Scientist: How does a small protein hold a surface that is mostly greasy strand, with backbone groups free to pair, yet dotted with acids and an arginine? Too polar a binder wastes the grease, and too greasy a one ignores the charges. The target is a putative ABC transporter ATP-binding protein from Actinomycetes.

Target sequence: MHTPELLILDEPTSGLDPLVQQTFLDLVAEAADNGQTVFMSSHIMDEVEAVADRVGILRDGALVALDTVADLRAAAIRHIEIAFAHPVTIEEFRSVPGLVDPQLDATGSILRAGLTGSPDAVVKAAARHTVSSLTTSEPHLDEIFHSHYAAAEAAPQPAA

The starting binder is an 82-residue minibinder, and it is the first parent sequence.

Starting binder sequence: SPPSKSAMRSKLKNILKKVYNLSDDEAEKVLKQGAAKEFLKNFADYFGFKSEENALDALEKIVPERPKVVALFILGGSSSSQ

The predicted pose of the binder on its target:
């Protein structure tokens, strides 16, 4: 009769060559198929995204967040950058649905913001101007974790 | 005094019963062997939980979801180190 086991792995792929990494990931998958739950520490997001079902965040010795990788990505605010041929005003973008914390660069020609949901509203607002480029990107899990931390706490850095 | 070894034991027992489909008697047998308590101590120490109670509270949230692989990120320990 199998007794269920929990496994703890410390940064299991750090510093390993690719063949050892693959063998290790195969062992993790085998343990999981046998009904074991594997706990691992990792600071390498690509490896976590490849193998983890859940991501937990520890702060001050306690679990402060737990989610799936998929749900963290779905809740993530994408990055959008729109470059204009000529300077624009930030007020044109402050009320656009889906934009989060829109900012212009020093020239007034590059809009950077978070983007939630459809880009349609921001595309239509930007279309009043000549657009040089438009880029969207997914945040890394590090950015998602930092964003969650900043939203829960906005403390200034203490004086040393 | 902490709230308390009895409360922690009951939480561990419930986890064993719910997640591994153990009867009450089977869960008690596993608890008597001490494997679950040893795991809890090692889990708390390894991931830097402030107490076994905090570690158990985390396990109570994680284990019933029946995850295969759980990655734990420790905030505040990301300074460069070797």
């Amino acid at each position: 009769m199998h007794t269920p086991e929990l496994l703890i792995l410390d940064e299991p792929t750090s510093g390993l060559d690719p063949l050892v990494q693959q063998t290790f990931l195969d062992l993790v998958a085998e343990a999981a198929d046998n009904g074991q739950t594997v706990f691992m520490s990792s600071h390498i997001m690509d490896e976590v995204e490849a193998v983890a079902d859940r991501v937990g965040i520890l702060r001050d010795g306690a679990l402060v967040a737990l989610d799936t990788v998929a749900d963290l990505r779905a809740a993530a605010i994408r990055h959008i950058e729109i470059a204009f041929a000529h300077p624009v005003t930030i007020e044109e973008f402050r009320s656009v649905p889906g934009l989060v914390d829109p900012q212009l660069d020093a020239t007034g020609s590059i809009l950077r913001a978070g983007l939630t949901g459809s880009p349609d509203a921001v595309v239509k607002a930007a279309a009043r101007h000549t657009v040089s480029s438009l880029t969207t990107s997914e945040p890394h899990l590090d950015e998602i974790f930092h964003s969650h931390y900043a939203a829960a706490e906005a403390a200034p850095q203490p004086a040393a | 005094s902490p709230p308390s070894k009895s409360a922690m034991r009951s939480k561990l027992k419930n986890i064993l019963k719910k997640v591994y489909n153990l009867s009450d008697d089977e869960a008690e047998k596993v608890l008597k062997q001490g494997a679950a308590k040893e795991f809890l101590k090692n889990f708390a120490d390894y991931f830097g939980f402030k107490s076994e109670e905090n570690a158990l509270d985390a396990l109570e949230k994680i284990v019933p979801e029946r995850p295969k692989v759980v990655a734990l990120f420790i905030l505040g320990g990301s300074s460069s180190s070797q």

Colleague: One caution covers everything here: the structures and the binding effects are all computed, and only experiments could confirm them.

Scientist: The first candidate carries the replacement Y46T, on binder helix 3. Tyr46 touches target Ile8, Leu9 and Asp10, and its side chain hydrogen-bonds to Asp10. Does the Y46T variant outperform the parent sequence in predicted binding?

Colleague: Yes, it is predicted to outperform it, so Thr46 is carried forward. Thr46 still touches Ile8 and Asp10 but gives up Leu9 and the hydrogen bonds. The contacts don't explain the gain.

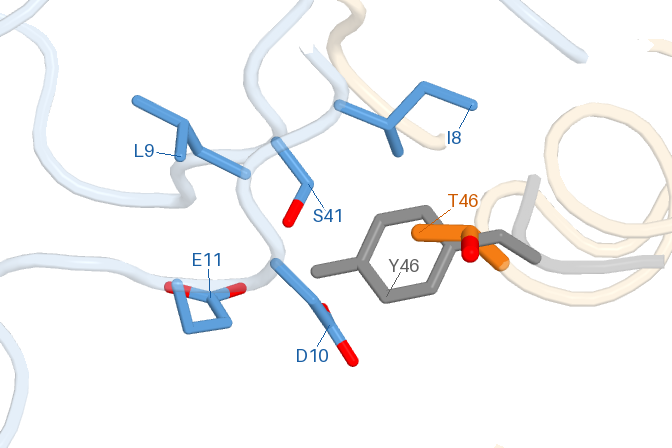
Close-up of Y46T, with the old side chain gray, the new one orange and target residues blue, including Ile8, Leu9 and Asp10. Only one of the repeated predictions is pictured each time, with dashes for its possible hydrogen bonds; the text follows the consensus of the predictions, so the two can differ.

Scientist: Next, F47A, N54H and A58V together. Phe47, on helix 3, covers target Ile8, Phe39, Met40 and Ser41. On helix 4, the Asn54 side chain hydrogen-bonds to the backbone of Gly61, and Ala58 touches Leu63. Claim: this variant is a better predicted binder than the parent sequence. Agree or disagree?

Colleague: Disagree; it is predicted to bind far worse, and the parent sequence stays. The model no longer places the binder with confidence, so there are no new contacts to read. Losing the large Phe47 ring from a greasy patch may contribute, but the three replacements can't be separated here.

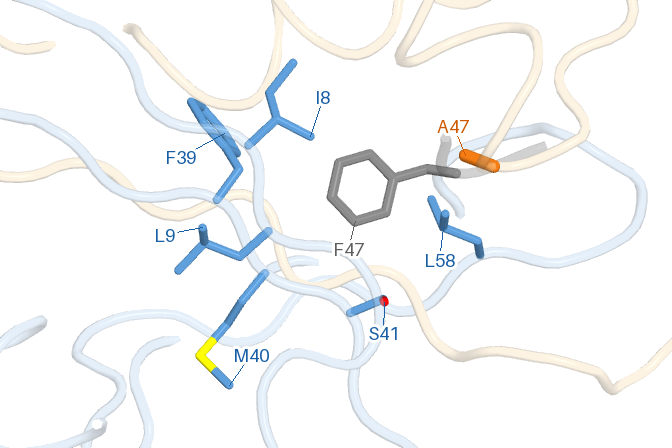
Close-up of F47A, the variant laid onto the earlier design's pose, with target Ile8, Phe39, Met40 and Ser41 among the residues drawn.

Scientist: Now the binder's strand: L72F, F73V and I74R. Leu72 touches target Gly56 and pairs with Met40 through its backbone. Phe73 touches His43, Met45 and Ile57, and its backbone pairs with Gly56 and Leu58. Ile74 rests on Leu58. Is the set an upgrade in predicted binding?

Colleague: Yes, a predicted upgrade, and all three are carried forward. Phe72 now reaches Phe39, Gly56, Leu58 and Leu63, and its backbone pairs with Ser42 as well as Met40. Val73 touches Met45 and Phe145, while Arg74 only grazes Glu11 and Leu58. The larger aromatic surface at 72 probably helps, though the set is untested singly.

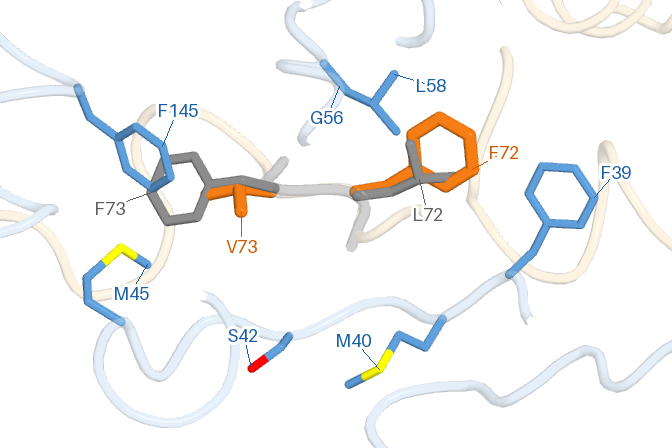
Close-up of L72F and F73V, with target Phe39, Met40, Met45, Gly56, Leu58 and Phe145 among the residues drawn.

Scientist: The next candidate has N21E, E38D and A71V. Asn21 and Glu38 have no steady target contact. Ala71, on the strand, touches target Val48, and its backbone pairs with Arg54 and Gly56. Tell me if this set compromises predicted binding.

Colleague: No, predicted binding is intact, about equal to before, so the parent sequence stays. Val71 touches Met40 and Ala52 instead of Val48 and keeps its backbone pairing. Positions 21 and 38 still reach nothing. One small greasy residue has likely stood in for another.

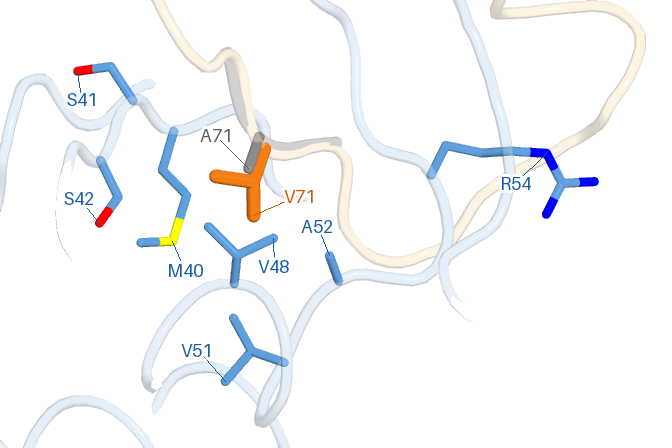
Close-up of A71V, with target Met40, Val48, Ala52 and Arg54 among the residues drawn.

Scientist: A71V returns with K50Y and F72E. Lys50, in a loop, touches target Gly61 and pairs with its backbone. Ala71 and Phe72 have the contacts already described. True or false: this variant is predicted to bind the target less tightly than the parent sequence does?

Colleague: True, it is predicted to bind less tightly, and nothing is carried forward. Tyr50 keeps the Gly61 contacts, and Val71 again touches Met40 and Ala52. Glu72 keeps its backbone pairing but loses Phe39, Gly56 and Leu63, touching Ser41 and Leu58. An acid in a greasy spot is the likeliest culprit, though not an isolated one.

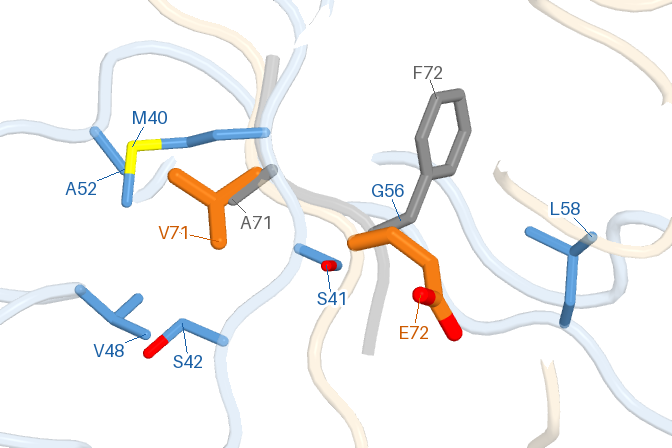
Close-up of A71V and F72E, with target Met40, Ser41, Ala52, Gly56 and Leu58 among the residues drawn.

Scientist: What about tryptophan, in N21T, L59W and F72W? Asn21 touches nothing steadily, Leu59 on helix 4 touches target Phe39, and Phe72 is as before. Where does this variant stand relative to the parent sequence in predicted binding?

Colleague: Behind it, by prediction, so the parent sequence stays. Trp59 adds Leu6 to Phe39, and Trp72 keeps every contact Phe72 had. The listed contacts don't explain the drop; the extra bulk may fit poorly.

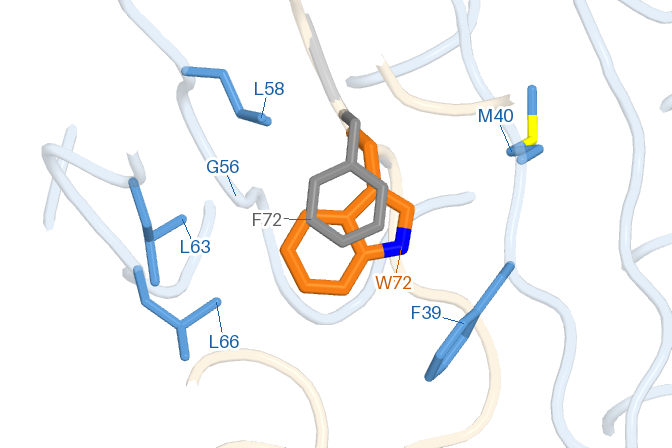
Close-up of F72W, with target Phe39, Met40, Gly56, Leu58 and Leu63 among the residues drawn.

Scientist: S78L stands alone. Ser78 sits in the tail after the strand, with no steady target contact. Does the variant outperform the parent sequence in predicted binding?

Colleague: No, the two are predicted to perform alike, and Ser78 stays. Leu78 does touch target Met45 and Phe145, but Phe72 loses Leu63, which may offset the new greasy contact.

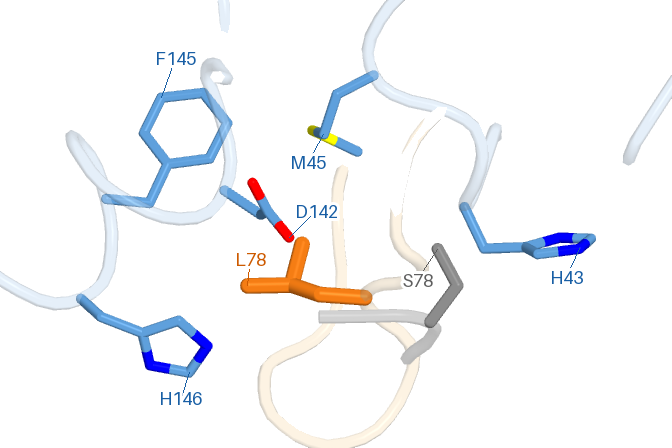
Close-up of S78L, the old binder laid onto the new pose, with target Met45 and Phe145 among the residues drawn.

Scientist: Next, F47L, A58G and R74F. Phe47 covers target Ile8, Phe39, Met40 and Ser41, Ala58 touches Leu63, and Arg74 grazes Glu11 and Leu58. Claim: this is a better predicted binder than the parent sequence. Agree or disagree?

Colleague: Disagree; it is predicted to bind worse, and the parent sequence stays. Leu47 reaches the same four residues, Gly58 only brushes Leu63, and Phe74 sits on Leu58 without Glu11. Several small losses of side-chain contact may add up, but no single one can be blamed.

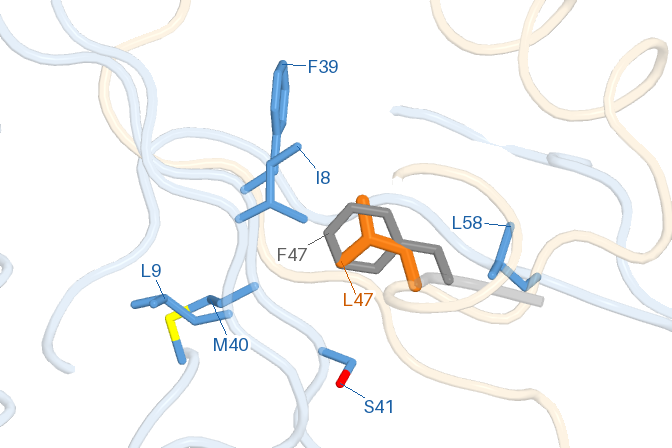
Close-up of F47L, with target Ile8, Phe39, Met40 and Ser41 among the residues drawn.

Scientist: Then K61Y, P67Q and V69K. Lys61 touches target Leu63. Pro67 touches Thr37 and hydrogen-bonds to it through its own backbone. Val69 nestles against Val28, Val38, Val51 and Ala52. Is that an upgrade in predicted binding?

Colleague: No, a large predicted downgrade, and none is kept. Tyr61 only brushes Leu66, and Gln67 moves to Asp53 and Arg54. Lys69 gains a salt bridge with Asp53 yet still lies against Val28, Ala32 and Val51. Placing a charge among those greasy residues probably costs more than the salt bridge returns, though three changes are mixed.

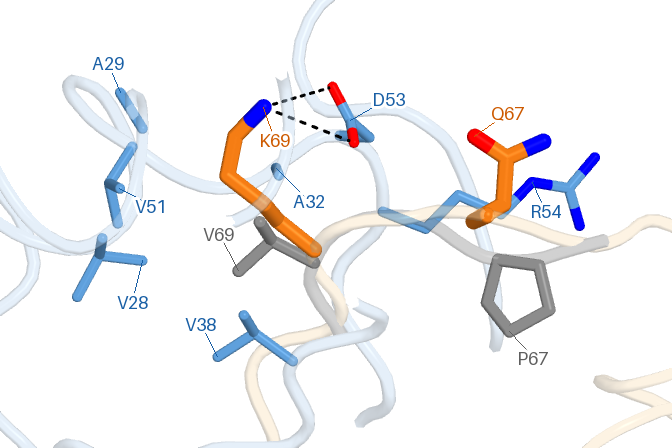
Close-up of V69K and P67Q, with target Val28, Ala32, Val51, Asp53 and Arg54 among the residues drawn.

Scientist: P67E, V70I and R74V come together. Pro67 has its Thr37 contacts, Val70 touches target Phe39 and pairs with the backbones of Val38 and Met40, and Arg74 grazes Glu11 and Leu58. Tell me if the set compromises predicted binding.

Colleague: Yes, predicted binding is compromised, and the parent sequence stays. Glu67 forms a salt bridge with Arg54, Ile70 keeps Val70's contacts, and Val74 touches Leu58 alone. Removing a positive charge near Glu11 may hurt, but that is only a guess within a set of three.

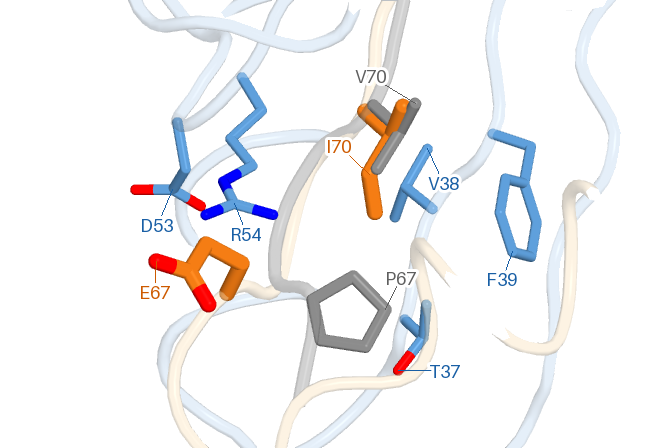
Close-up of V70I and P67E, with target Thr37, Val38, Phe39 and Arg54 among the residues drawn.

Scientist: A58V now comes alone. Ala58 touches target Leu63. True or false: the variant is predicted to bind less tightly than the parent sequence?

Colleague: False; predicted binding is roughly equal, and Ala58 stays. Val58 still touches Leu63, one small greasy side chain for another. So A58V is an unlikely cause of the earlier collapse alongside F47A and N54H.

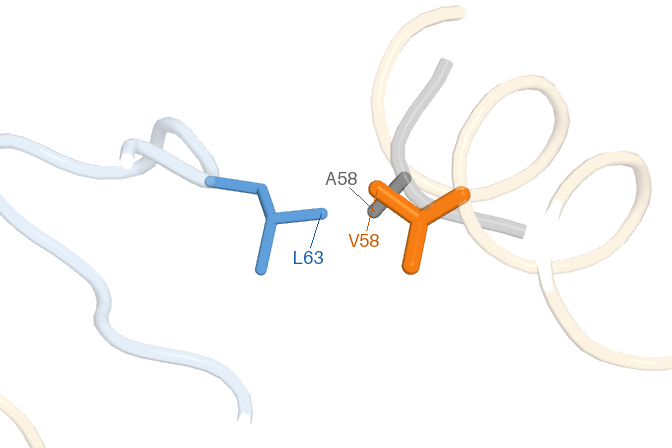
Close-up of A58V, with target Leu63 drawn.

Scientist: Next, E65T, P67A and A71V. Glu65, at the end of helix 4, barely reaches target Arg54, Pro67 has its Thr37 contacts, and Ala71 touches Val48. Where does this variant stand relative to the parent sequence in predicted binding?

Colleague: Ahead of it, by prediction, and all three are carried forward. Thr65 and Ala67 both rest on Arg54, and Val71 touches Met40 and Ala52. Since A71V made little difference in an earlier set, the gain may lie more with 65 and 67, but neither is isolated.

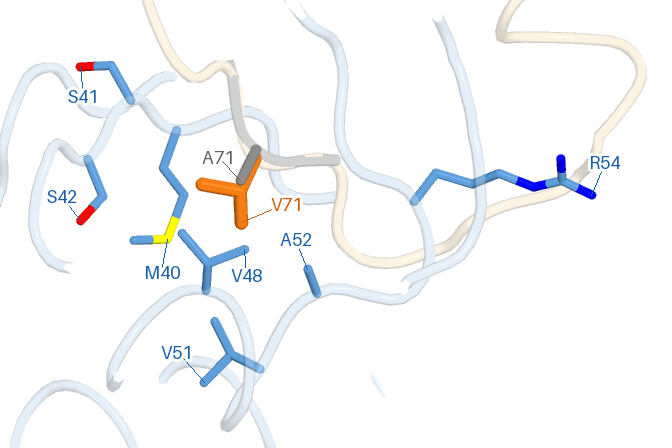
Close-up of A71V, with target Met40, Val48, Ala52 and Arg54 among the residues drawn.

Scientist: The next set is K61E, V70T and G76P. Lys61 touches target Leu63, Val70 touches Phe39 and pairs with Val38 and Met40, and Gly76 has no steady contact. Does it outperform the parent sequence in predicted binding?

Colleague: No, they are predicted to perform alike, so the parent sequence stays. Glu61 and Thr70 keep the old contacts, and Pro76 merely grazes Arg59. An almost unchanged set of contacts fits an unchanged prediction.

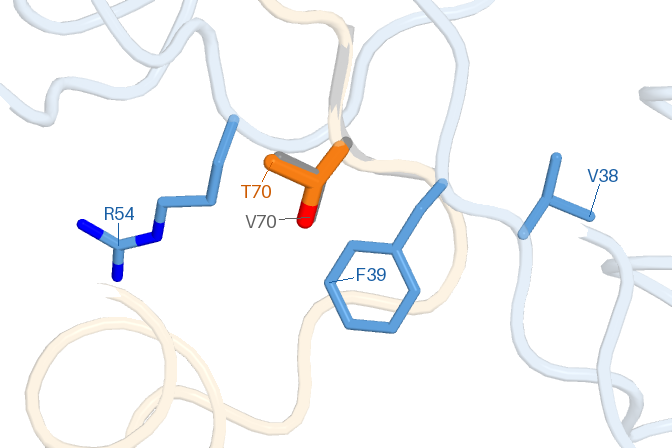
Close-up of V70T, with target Val38, Phe39 and Arg54 drawn.

Scientist: V19L is a single replacement on helix 1, where Val19 has no steady target contact. Claim: the variant is a better predicted binder than the parent sequence. Agree or disagree?

Colleague: Agree, it is predicted to bind better, and Leu19 is carried forward. The longer side chain now touches target Leu6, probably adding a greasy contact where there was none.

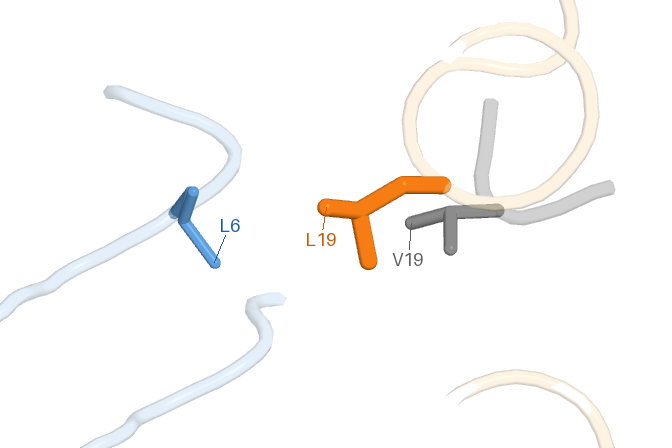
Close-up of V19L, with target Leu6 drawn.

Scientist: K68I is also single. Lys68, just before the strand, touches target Ala32, and its backbone hydrogen-bonds to Val38 and Asp53. Is it an upgrade in predicted binding?

Colleague: No, a predicted downgrade, and Lys68 stays. Ile68 keeps the Val38 pairing but loses Ala32 and the hydrogen bond to Asp53, against which it now rests. A greasy side chain probably suits that acid less well than a positive one.

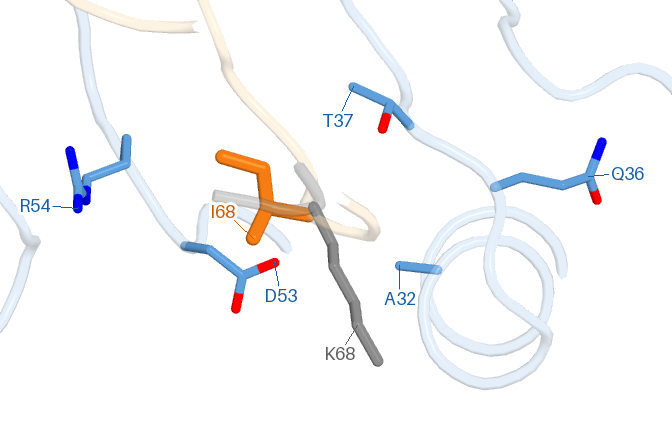
Close-up of K68I, with target Ala32, Thr37, Asp53 and Arg54 among the residues drawn.

Scientist: Now F49G, K50S and V71E. Phe49 touches target Leu58, Lys50 touches Asp60 and Gly61, and Val71 touches Met40 and Ala52. Tell me if the set compromises predicted binding.

Colleague: Yes, predicted binding is badly compromised, and the parent sequence stays. The model gives no trustworthy placement, so no new contacts can be described. An acid facing Met40 and Ala52 is a plausible cause, as is the lost Phe49 ring; the set can't say which.

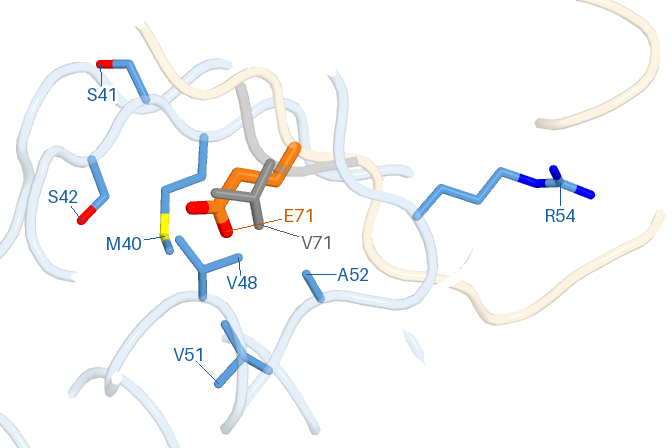
Close-up of V71E, with target Met40, Val48, Ala52 and Arg54 among the residues drawn.

Scientist: So which design stands at the end?

Colleague: The parent sequence with Leu19 is the best overall, and is predicted to bind far better than the starting binder. It differs by V19L, Y46T, E65T, P67A, A71V, L72F, F73V and I74R. In its final model, Arg74 forms salt bridges with target Asp10 and Glu11.

Final binder sequence: SPPSKSAMRSKLKNILKKLYNLSDDEAEKVLKQGAAKEFLKNFADTFGFKSEENALDALEKIVPTRAKVVVFVRLGGSSSSQ

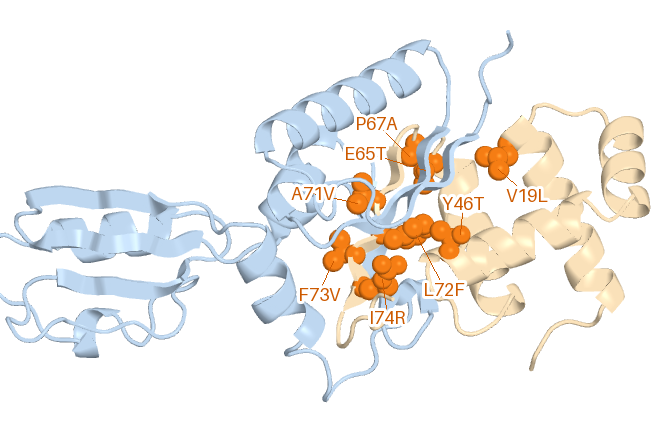
The whole final complex, with the target pale blue, the binder pale orange and the side chains that differ from the start as orange spheres.

Scientist: What does this target want from a binder?

Colleague: The predictions favor a strand, binder residues 69 to 75, that pairs with the target's backbone and offers it mostly greasy side chains. Position 69 suits Val, 71 accepts Ala or Val, and 72 favors Phe: Glu and Trp there both came in weaker sets. Phe47 is worth keeping, since sets with Ala or Leu there did worse. Leu19 and Thr46 are the clearest gains, each tested alone.

Charge belongs at the edges. Lys68, near Asp53, has the clearest support, because its loss was tested alone. Arg74, near Asp10 and Glu11, is favored more tentatively. Beside Arg54, small Thr65 and Ala67 came in a better set, while Gln67 and Glu67 came in worse ones. Position 58 tolerates Ala or Val.

What to avoid is charge in the greasy core, such as Lys69, Glu71 or Glu72, though each of those was tested only in company. And a new contact is no guarantee: Leu78 gained two target residues and no predicted advantage.